The binder covers a broad, mixed surface on a VapC family toxin from a type II toxin-antitoxin system of Burkholderiales: nonpolar helix faces, exposed strand edges and a scattering of arginines. It is a minibinder of 89 residues, with three helices and a short strand.

Target: MCSTPTSCRNSGTAKPNPSAAVREWAASVPQSSFFLSAITVLELETGILRLERREPPQGGALRRWFDGLRDAFDGRILPFDDRAAMLCAPMHVPDPKDYRDAMIAATAIAHRFTLVTRNVRDFEQTAVKLFDPWTGGR

Starting design: DDDDDDDVAILLRRLLIFFLYSQRLMRQANPGNPIFFALVQAIEFIDKFEKVLEKRDRKRRRDSKEVRDLRRFFYSALEIFVPPPPDAQ

The two are predicted to dock like this:
């Protein structure tokens, strides 16, 4: 039996089945423990509004999905507040950073939460704790 | 270039139908975490779609905007916060 399959490193250009790793991680964490940033809600609403203008039937369908998402996360959508703003501001000095990414990271830092994302590179210059479920955090 | 908007619009509709249908199936099969699993599948579909577009038309400027917007949407939905473990104190 292989005693340490999780210690093996990926070395190739062709990746194994990364959706298996993501599914294993998702099975280990209940959805009821997930939180969202209000900035994420802003991004999703913006995208739905754009789609509703261009493709009304598809926009309406995605709207209904998003309403369900907001209901599922009721009480677990974190605001961008004064504390997050104080954590966010240093991320823009001396070098500017994308406000969206900085505000998401600052919200997570304010609550000591880990930010789950596939786009780890977008947040590497922040102090936020990151987890990429496709790579197991690497 | 002249028909690129129509092609992208057709593929966007197929992706959205796939996403909504996939979420319904995932809700039935994995009731504990259906939203996250459906988002994973949508993102993997977008990755394949971008590779198809890249091969077909490397001269387009406008069609990649629609794919970028859709990618931003689903990747944003997957950006979630997880609290520290309870035993971490």
């Amino acid at each position: 039996m292989c005693s340490t399959p999780t210690s093996c490193r990926n070395s190739g250009t062709a990746k194994p089945n990364p959706s298996a790793a993501v599914r294993e991680w998702a099975a280990s964490v209940p959805q009821s423990s997930f939180f969202l940033s209000a900035i994420t809600v802003l991004e999703l609403e913006t995208g739905i509004l754009r789609l509703e203008r261009r493709e009304p039937p598809q926009g309406g369908a995605l709207r209904r999905w998003f309403d369900g998402l907001r209901d599922a996360f009721d009480g677990r959508i974190l605001p961008f507040d004064d504390r997050a703003a104080m954590l966010c501001a240093p991320m823009h000095v001396p070098d500017p950073k994308d406000y969206r990414d900085a505000m998401i990271a600052a919200t997570a830092i304010a609550h000591r939460f880990t930010l789950v994302t596939r786009n780890v590179r977008d947040f590497e210059q922040t102090a936020v704790k990151l987890f990429d479920p496709w790579t197991g955090g690497r | 270039d002249d028909d690129d908007d129509d092609d992208v619009a057709i593929l966007l509709r197929r992706l959205l139908i796939f996403f909504l249908y996939s979420q319904r199936l995932m809700r039935q099969a994995n009731p504990g975490n259906p939203i996250f699993f459906a988002l994973v599948q949508a993102i993997e579909f977008i990755d394949k779609f971008e590779k198809v577009l890249e091969k077909r038309d490397r001269k387009r400027r406008r069609d990649s905007k629609e794919v970028r917007d859709l990618r931003r949407f689903f990747y944003s939905a997957l950006e979630i916060f997880v609290p520290p473990p309870p035993d971490a104190q």

All structures and binding outcomes here are computed, and none has been tested by experiment. Each mutant is built on the best design so far, the incumbent, and compared with it. Substitutions come in threes, so their individual effects remain uncertain.

The first mutant, F19L, Q23E and L25A in helix 1, is predicted to bind better and becomes the incumbent. Position 19 leaves target Leu62 and Trp65, position 23 loses its hydrogen bond to Trp65, and position 25 stays out of contact. These losses don't explain the gain, but the binder also shifts, bringing its Ile35 against target Phe34, Ala72 and Phe73.

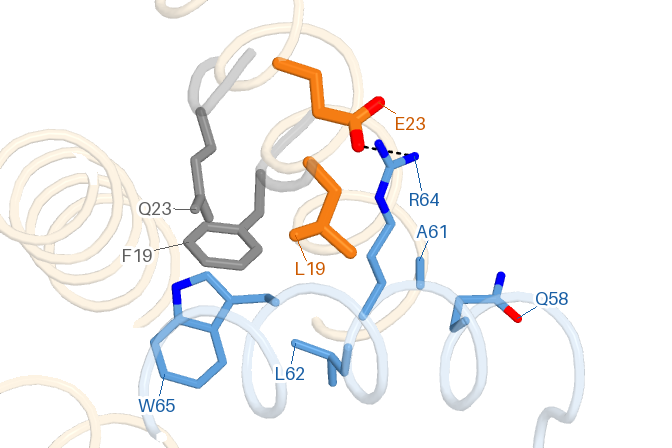
F19L and Q23E near target Leu62 and Trp65, with old side chains gray, new ones orange and target residues blue. Only one of the repeated predictions is pictured each time, with dashes for its possible hydrogen bonds; the text counts only contacts that most of the models share.

I43E, R72E and Y75F are predicted to impair binding severely, leaving no reliable pose. The binder's Ile43 had rested on target Val22 and Trp134, its Arg72 had paired with target Glu43 and Asp101, and its Tyr75 had met Arg118 and Asn119. Glutamate plausibly suits neither the greasy patch nor those acidic partners.

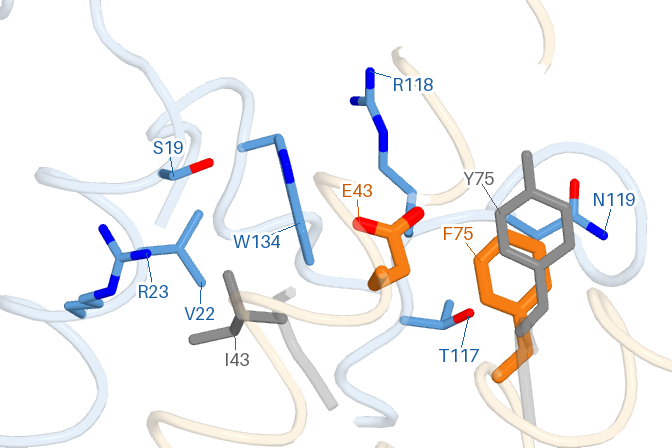
I43E and Y75F, overlaid on the earlier pose, with target Val22, Arg118 and Trp134.

With V40L, E66Q and L78Y, the design underperforms badly in silico. Leu40 still touches target Arg23, but neutral Gln66 cannot keep the salt bridge to target Arg54. Tyr78 gives up the leucine's packing on target Trp134, perhaps because the ring fits poorly.

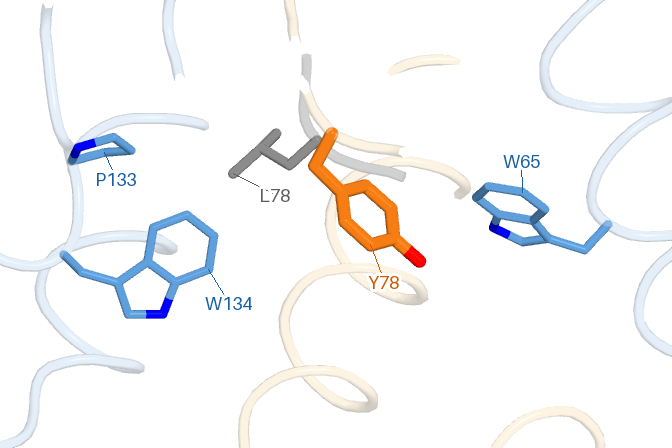
L78Y with target Pro133 and Trp134.

A77E, E79N and P83V are computed to be highly unfavorable, and the binder cannot be placed with confidence. The original residues had touched target Trp65, hydrogen-bonded to Thr40, and lain against Ser33 and Phe113, respectively. A charge replacing the small alanine beside a tryptophan is one possible cause.

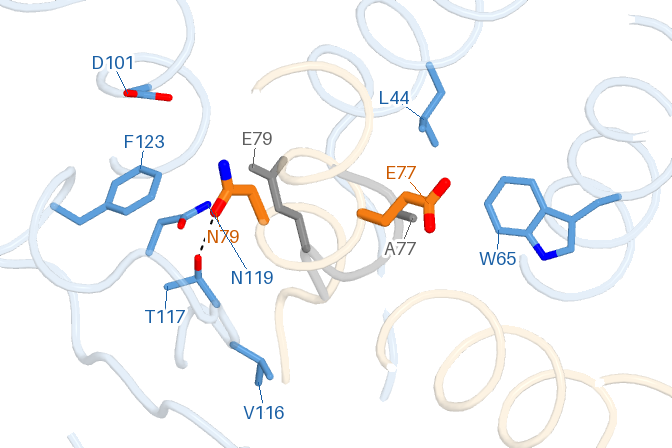
E79N and A77E with target Trp65, Asp101 and Asn119.

Combining L19I, L78A and F81Q is predicted to make binding much worse, again without a trustworthy pose. Binder Leu19 had no stable contact, but Leu78 had packed on target Trp134, and Phe81 had filled a pocket including target Phe35, Ile104, Ala108, Phe113 and Leu115. Polar glutamine is probably a poor filler for it.

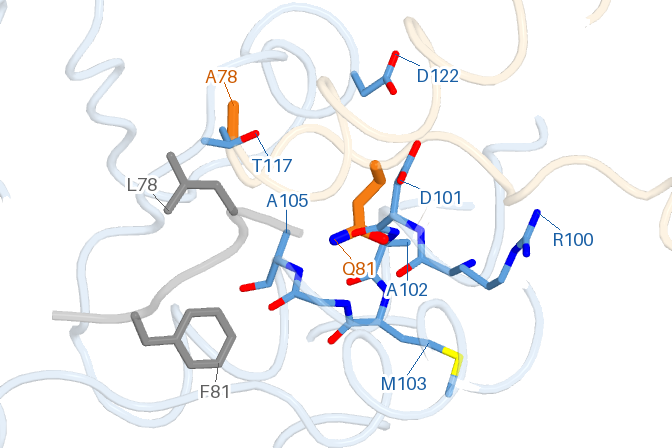
F81Q and L78A, overlaid on the earlier pose, near target Ile104 and Thr117.

The mutant with V8T, E23L and F73A falls far below the incumbent in silico and has no dependable pose. Of the replaced residues, only Phe73 had held steady contact, lying on target Leu44, Gly47, Ile48 and Leu62. Alanine would leave that nonpolar patch largely bare.

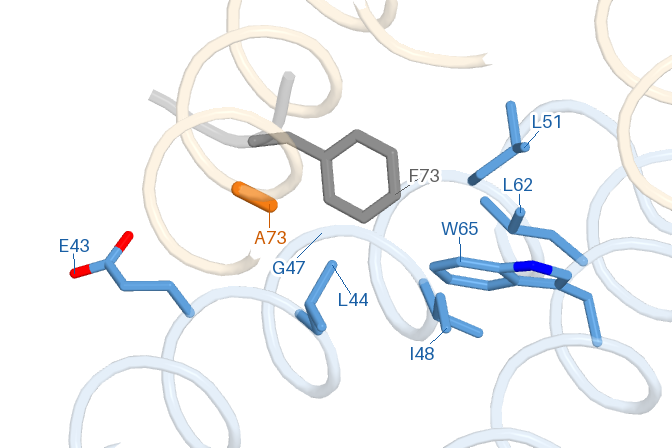
F73A with target Leu44, Gly47, Ile48 and Leu62.

A38L, L39K and E50R in helix 2 are predicted to bind much worse. Leu38 gains packing on target Trp65, but Lys39 loses the leucine's hold on target Ala26 and Phe34. At position 50, a salt bridge to target Arg118 turns into a likely repulsion between arginines.

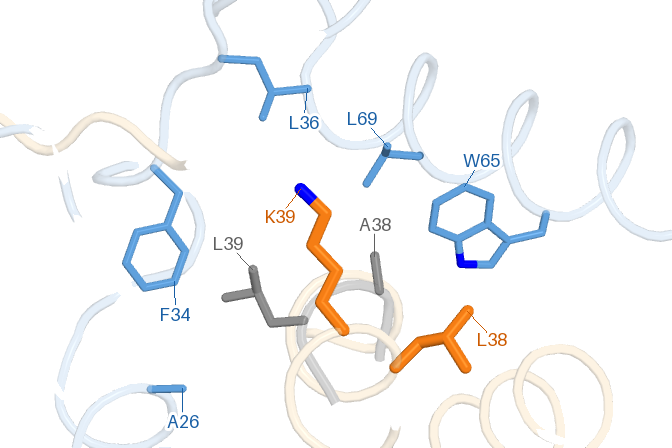
L39K and A38L with target Ala26, Phe34 and Trp65.

For L16K, E23F and I43Q, the computed effect is strongly unfavorable. In a shifted pose, Lys16 reaches target Pro57 and Gln58, and Phe23 meets target Arg64. Gln43 keeps target Trp134 and adds Arg118 but leaves Ser19, Val22 and Arg23, a loss that may outweigh the new contacts.

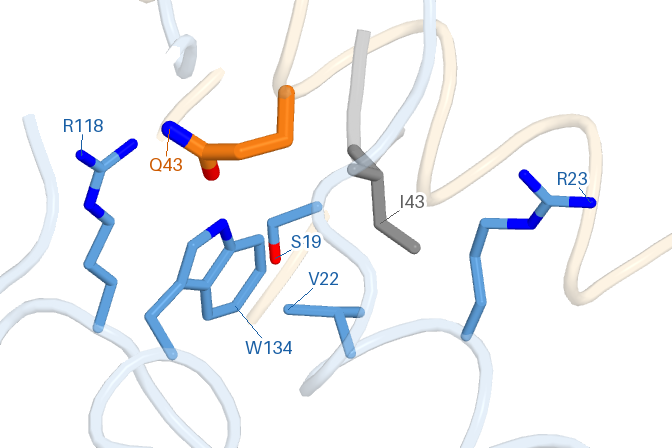
I43Q with target Val22, Arg23, Arg118 and Trp134.

V8L, I46T and I80L look conservative, yet are predicted to impair binding greatly. Leu8 only grazes target Arg54, and Leu80 preserves the backbone pairing with target Val116. The likelier cost is at position 46, where the smaller, polar threonine gives up packing on target Arg118 and Trp134. The binder's Glu50 also loses its bridge to Arg118.

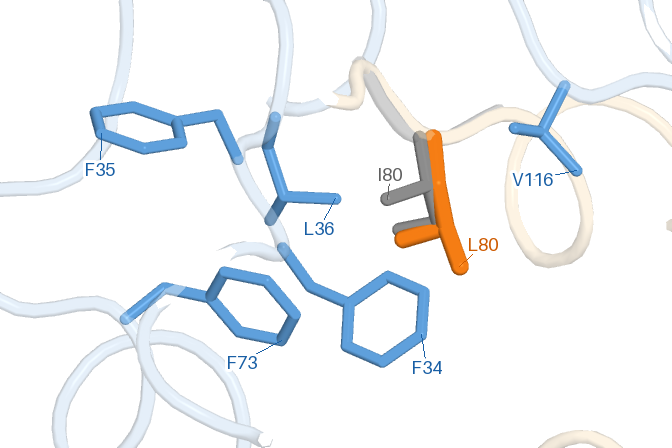
I80L with target Phe34, Leu36 and Val116.

L12T, I43Y and R72Y underperform by a wide margin in silico. The binder shifts and Thr12 touches target Gln58, but Tyr72 loses the salt bridges to target Glu43 and Asp101. Tyr43, like glutamine before it, leaves target Val22, suggesting that this site prefers a compact aliphatic side chain.

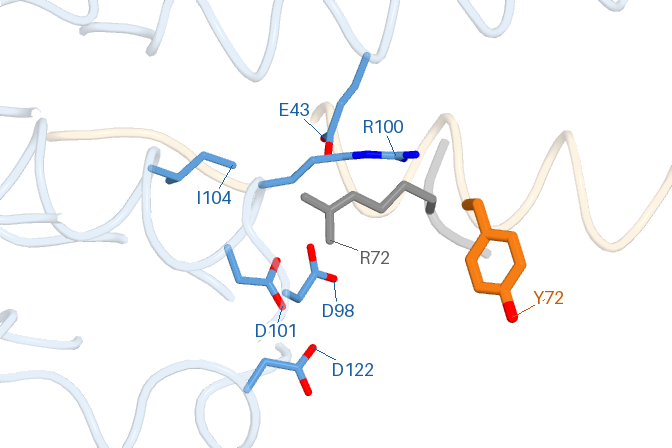
R72Y with target Glu43, Arg100 and Asp101.

L16R, E44K and K65E are predicted to improve binding, and this mutant takes over as incumbent. Arg16 lies along target Pro57, Gln58 and Ala61, where leucine had no stable contact. Glu65 removes a positive charge near target Arg50, although Lys44 trades a salt bridge with target Arg23 for a like-charge encounter. Lysine at 16 made similar contacts in a losing mutant, so that reach alone does not ensure a gain.

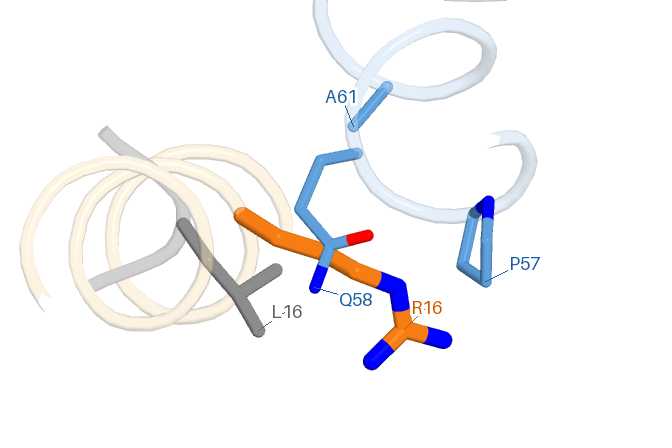
L16R with target Pro57, Gln58 and Ala61.

L12R, N33R and I80V leave predicted binding about level, and the incumbent stays. As the pose shifts, Arg12 bridges to target Glu55 but leaves Leu51. Arg33 swaps a hydrogen bond to target Gln31 for bonds to the backbone of Ala26 and Val29, while Val80 keeps the strand pairing. Gains and losses appear to cancel.

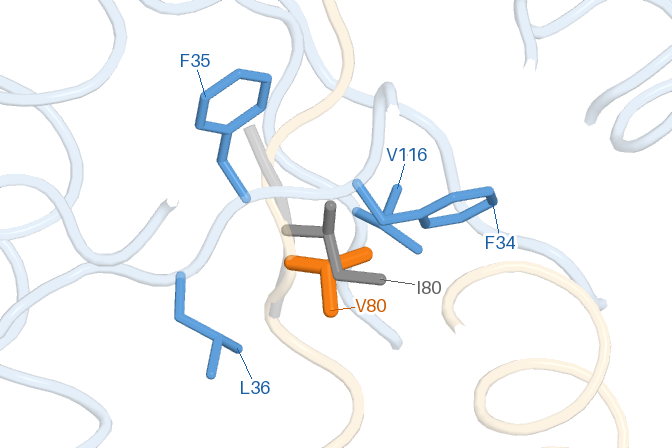
I80V with target Phe34 and Val116.

Predicted binding is far worse with I35P, F73W and F81T, and no convincing pose emerges. Binder Ile35 had packed on target Gln31, Ala72 and Phe73, and both phenylalanines had occupied nonpolar sites. Tryptophan may be too bulky for one site, and threonine too small and polar for the other.

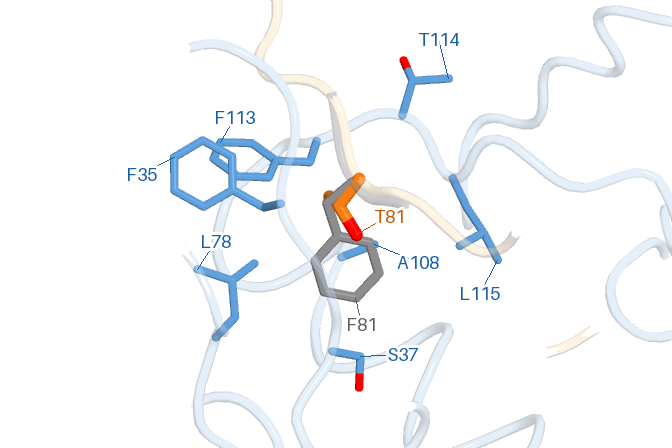
F81T with target Phe35, Ala108, Phe113 and Leu115.

L20F, A42Y and E50Q are computed to be very unfavorable. The new rings find no lasting contact where their predecessors had brushed target Arg64 and Trp65. Gln50 still hydrogen-bonds to target Arg118 but lacks the charge for a salt bridge, which may account for part of the drop.

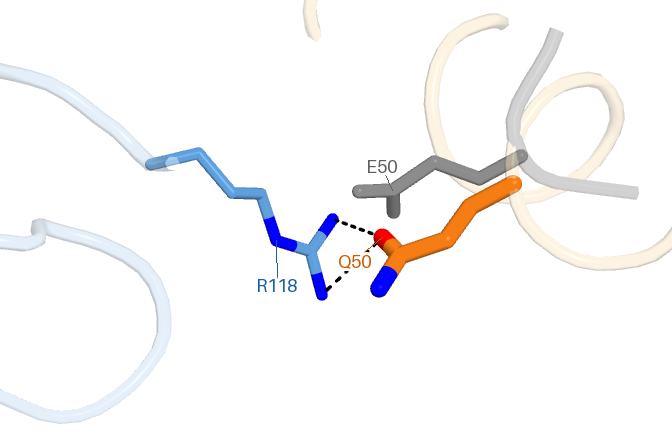
E50Q with target Arg118.

The N33T, A38V and F81H mutant is predicted to bind far worse. Thr33 loses the hydrogen bond to target Gln31, and Val38 loses a backbone hydrogen bond to target Trp65. His81 stays in the pocket and bonds to the backbone of target Ile104, but no longer packs on Leu36 or Leu115. A smaller, polar ring seems an incomplete replacement.

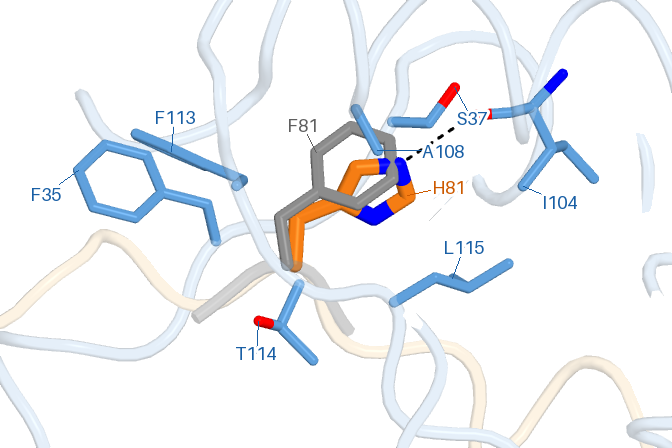
F81H with target Phe35, Ile104, Phe113 and Leu115.

R27Y, K44F and P83A outperform in silico and are carried forward. Neither new aromatic holds a steady contact, but they remove positive charges near target Arg64 and Arg23. Ala83 has the backbone NH that proline lacks, and forms a backbone hydrogen bond with target Ser33. Both effects plausibly help, though valine, which also has that NH, appeared here in a losing mutant.

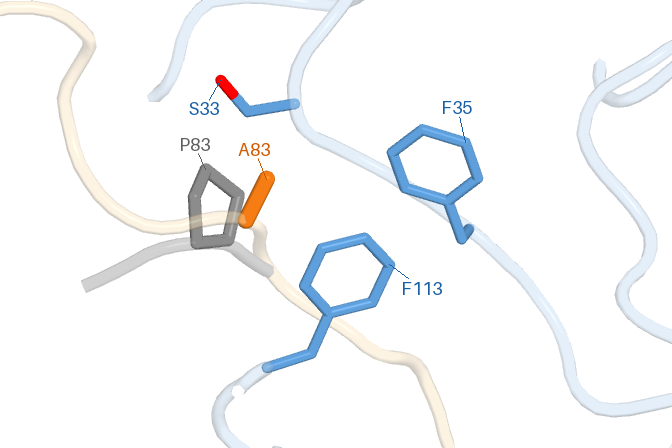
P83A with target Ser33, Phe35 and Phe113.

L12Y, G32Q and L70F are predicted to bind worse than the new incumbent. Tyr12 keeps target Leu51 but loses Glu55 and Gln58, Phe70 loses Leu51, and position 32 remains out of contact. The rings may fit this helix face less well than the leucines.

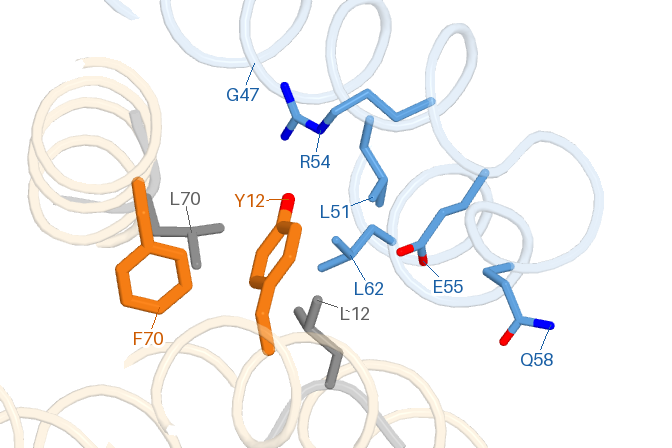
L12Y and L70F with target Leu51, Glu55 and Gln58.

R58G, E66I and F81P are predicted to impair binding heavily. Position 58 makes no stable contact either way, and Ile66 replaces a like-charge encounter with packing on target Glu55. Pro81 retains a backbone bond to target Phe35 but no longer reaches Ile104, Thr107 or Ala108, probably leaving the pocket underfilled.

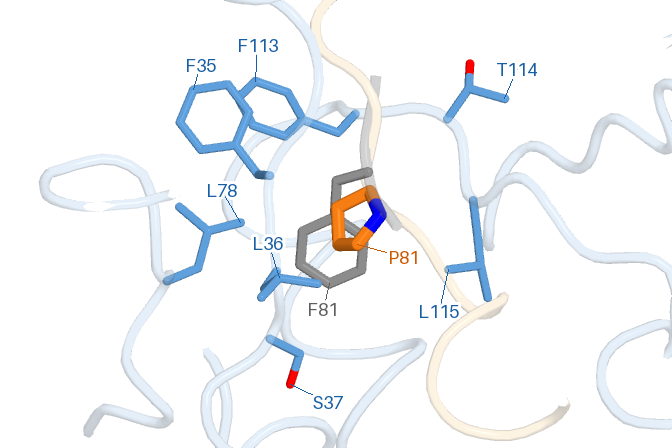
F81P with target Phe35, Phe113 and Leu115.

Together, P31M, Y75Q and F81P underperform drastically in silico, with no credible pose. Binder Pro31 had no lasting contact, whereas Tyr75 had packed on target Arg118 and Asn119. Losing that ring may compound the loss of the phenylalanine from its pocket.

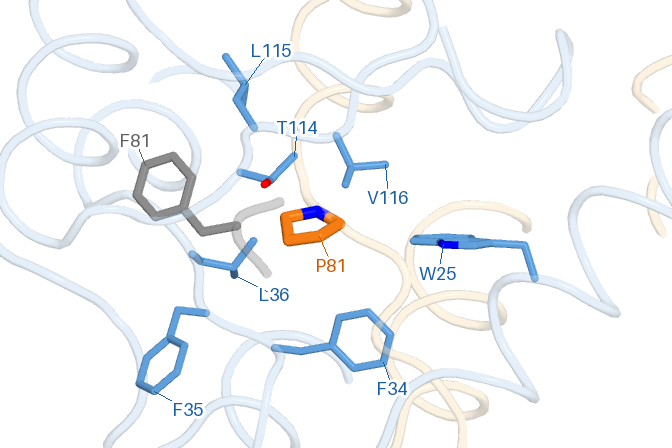
F81P, overlaid on the earlier pose, with target Phe34, Phe35 and Leu115.

The best design overall carries L16R, F19L, Q23E, L25A, R27Y, E44F, K65E and P83A. It is predicted to bind far better than the start, with a confidently modelled interface. In it, binder Leu19 packs on target Ala61, Leu62 and Trp65, and binder Glu23 pairs with target Arg64.

Final design: DDDDDDDVAILLRRLRIFLLYSERAMYQANPGNPIFFALVQAIFFIDKFEKVLEKRDRKRRRDSEEVRDLRRFFYSALEIFVAPPPDAQ

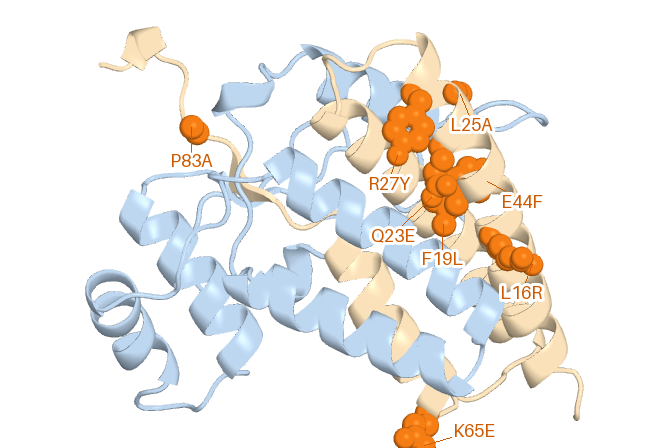
The final complex, with the target pale blue, the binder pale orange and side chains that differ from the start as orange spheres.

Against this target, the predictions favor a binder anchored by nonpolar side chains of the right size. They favor phenylalanine at 81 in the pocket around target Phe35, Ile104 and Leu115, phenylalanine at 73 over target Leu44 and Ile48, and aliphatic residues at 43, 46 and 78 around target Trp134. Every mutant altering these positions fares much worse, although always alongside other substitutions. Binder residues 80 to 83 should keep their backbone pairing with the target, with alanine favored at 83.

Around those anchors, the predictions favor glutamate at 50 facing target Arg118, tyrosine at 75 beside it, and arginine at 16 and 72. They argue against shrinking the anchors or making them polar, swapping rings for the leucines near target Leu51, and placing positive charge near target Arg23, Arg50, Arg64 or Arg118.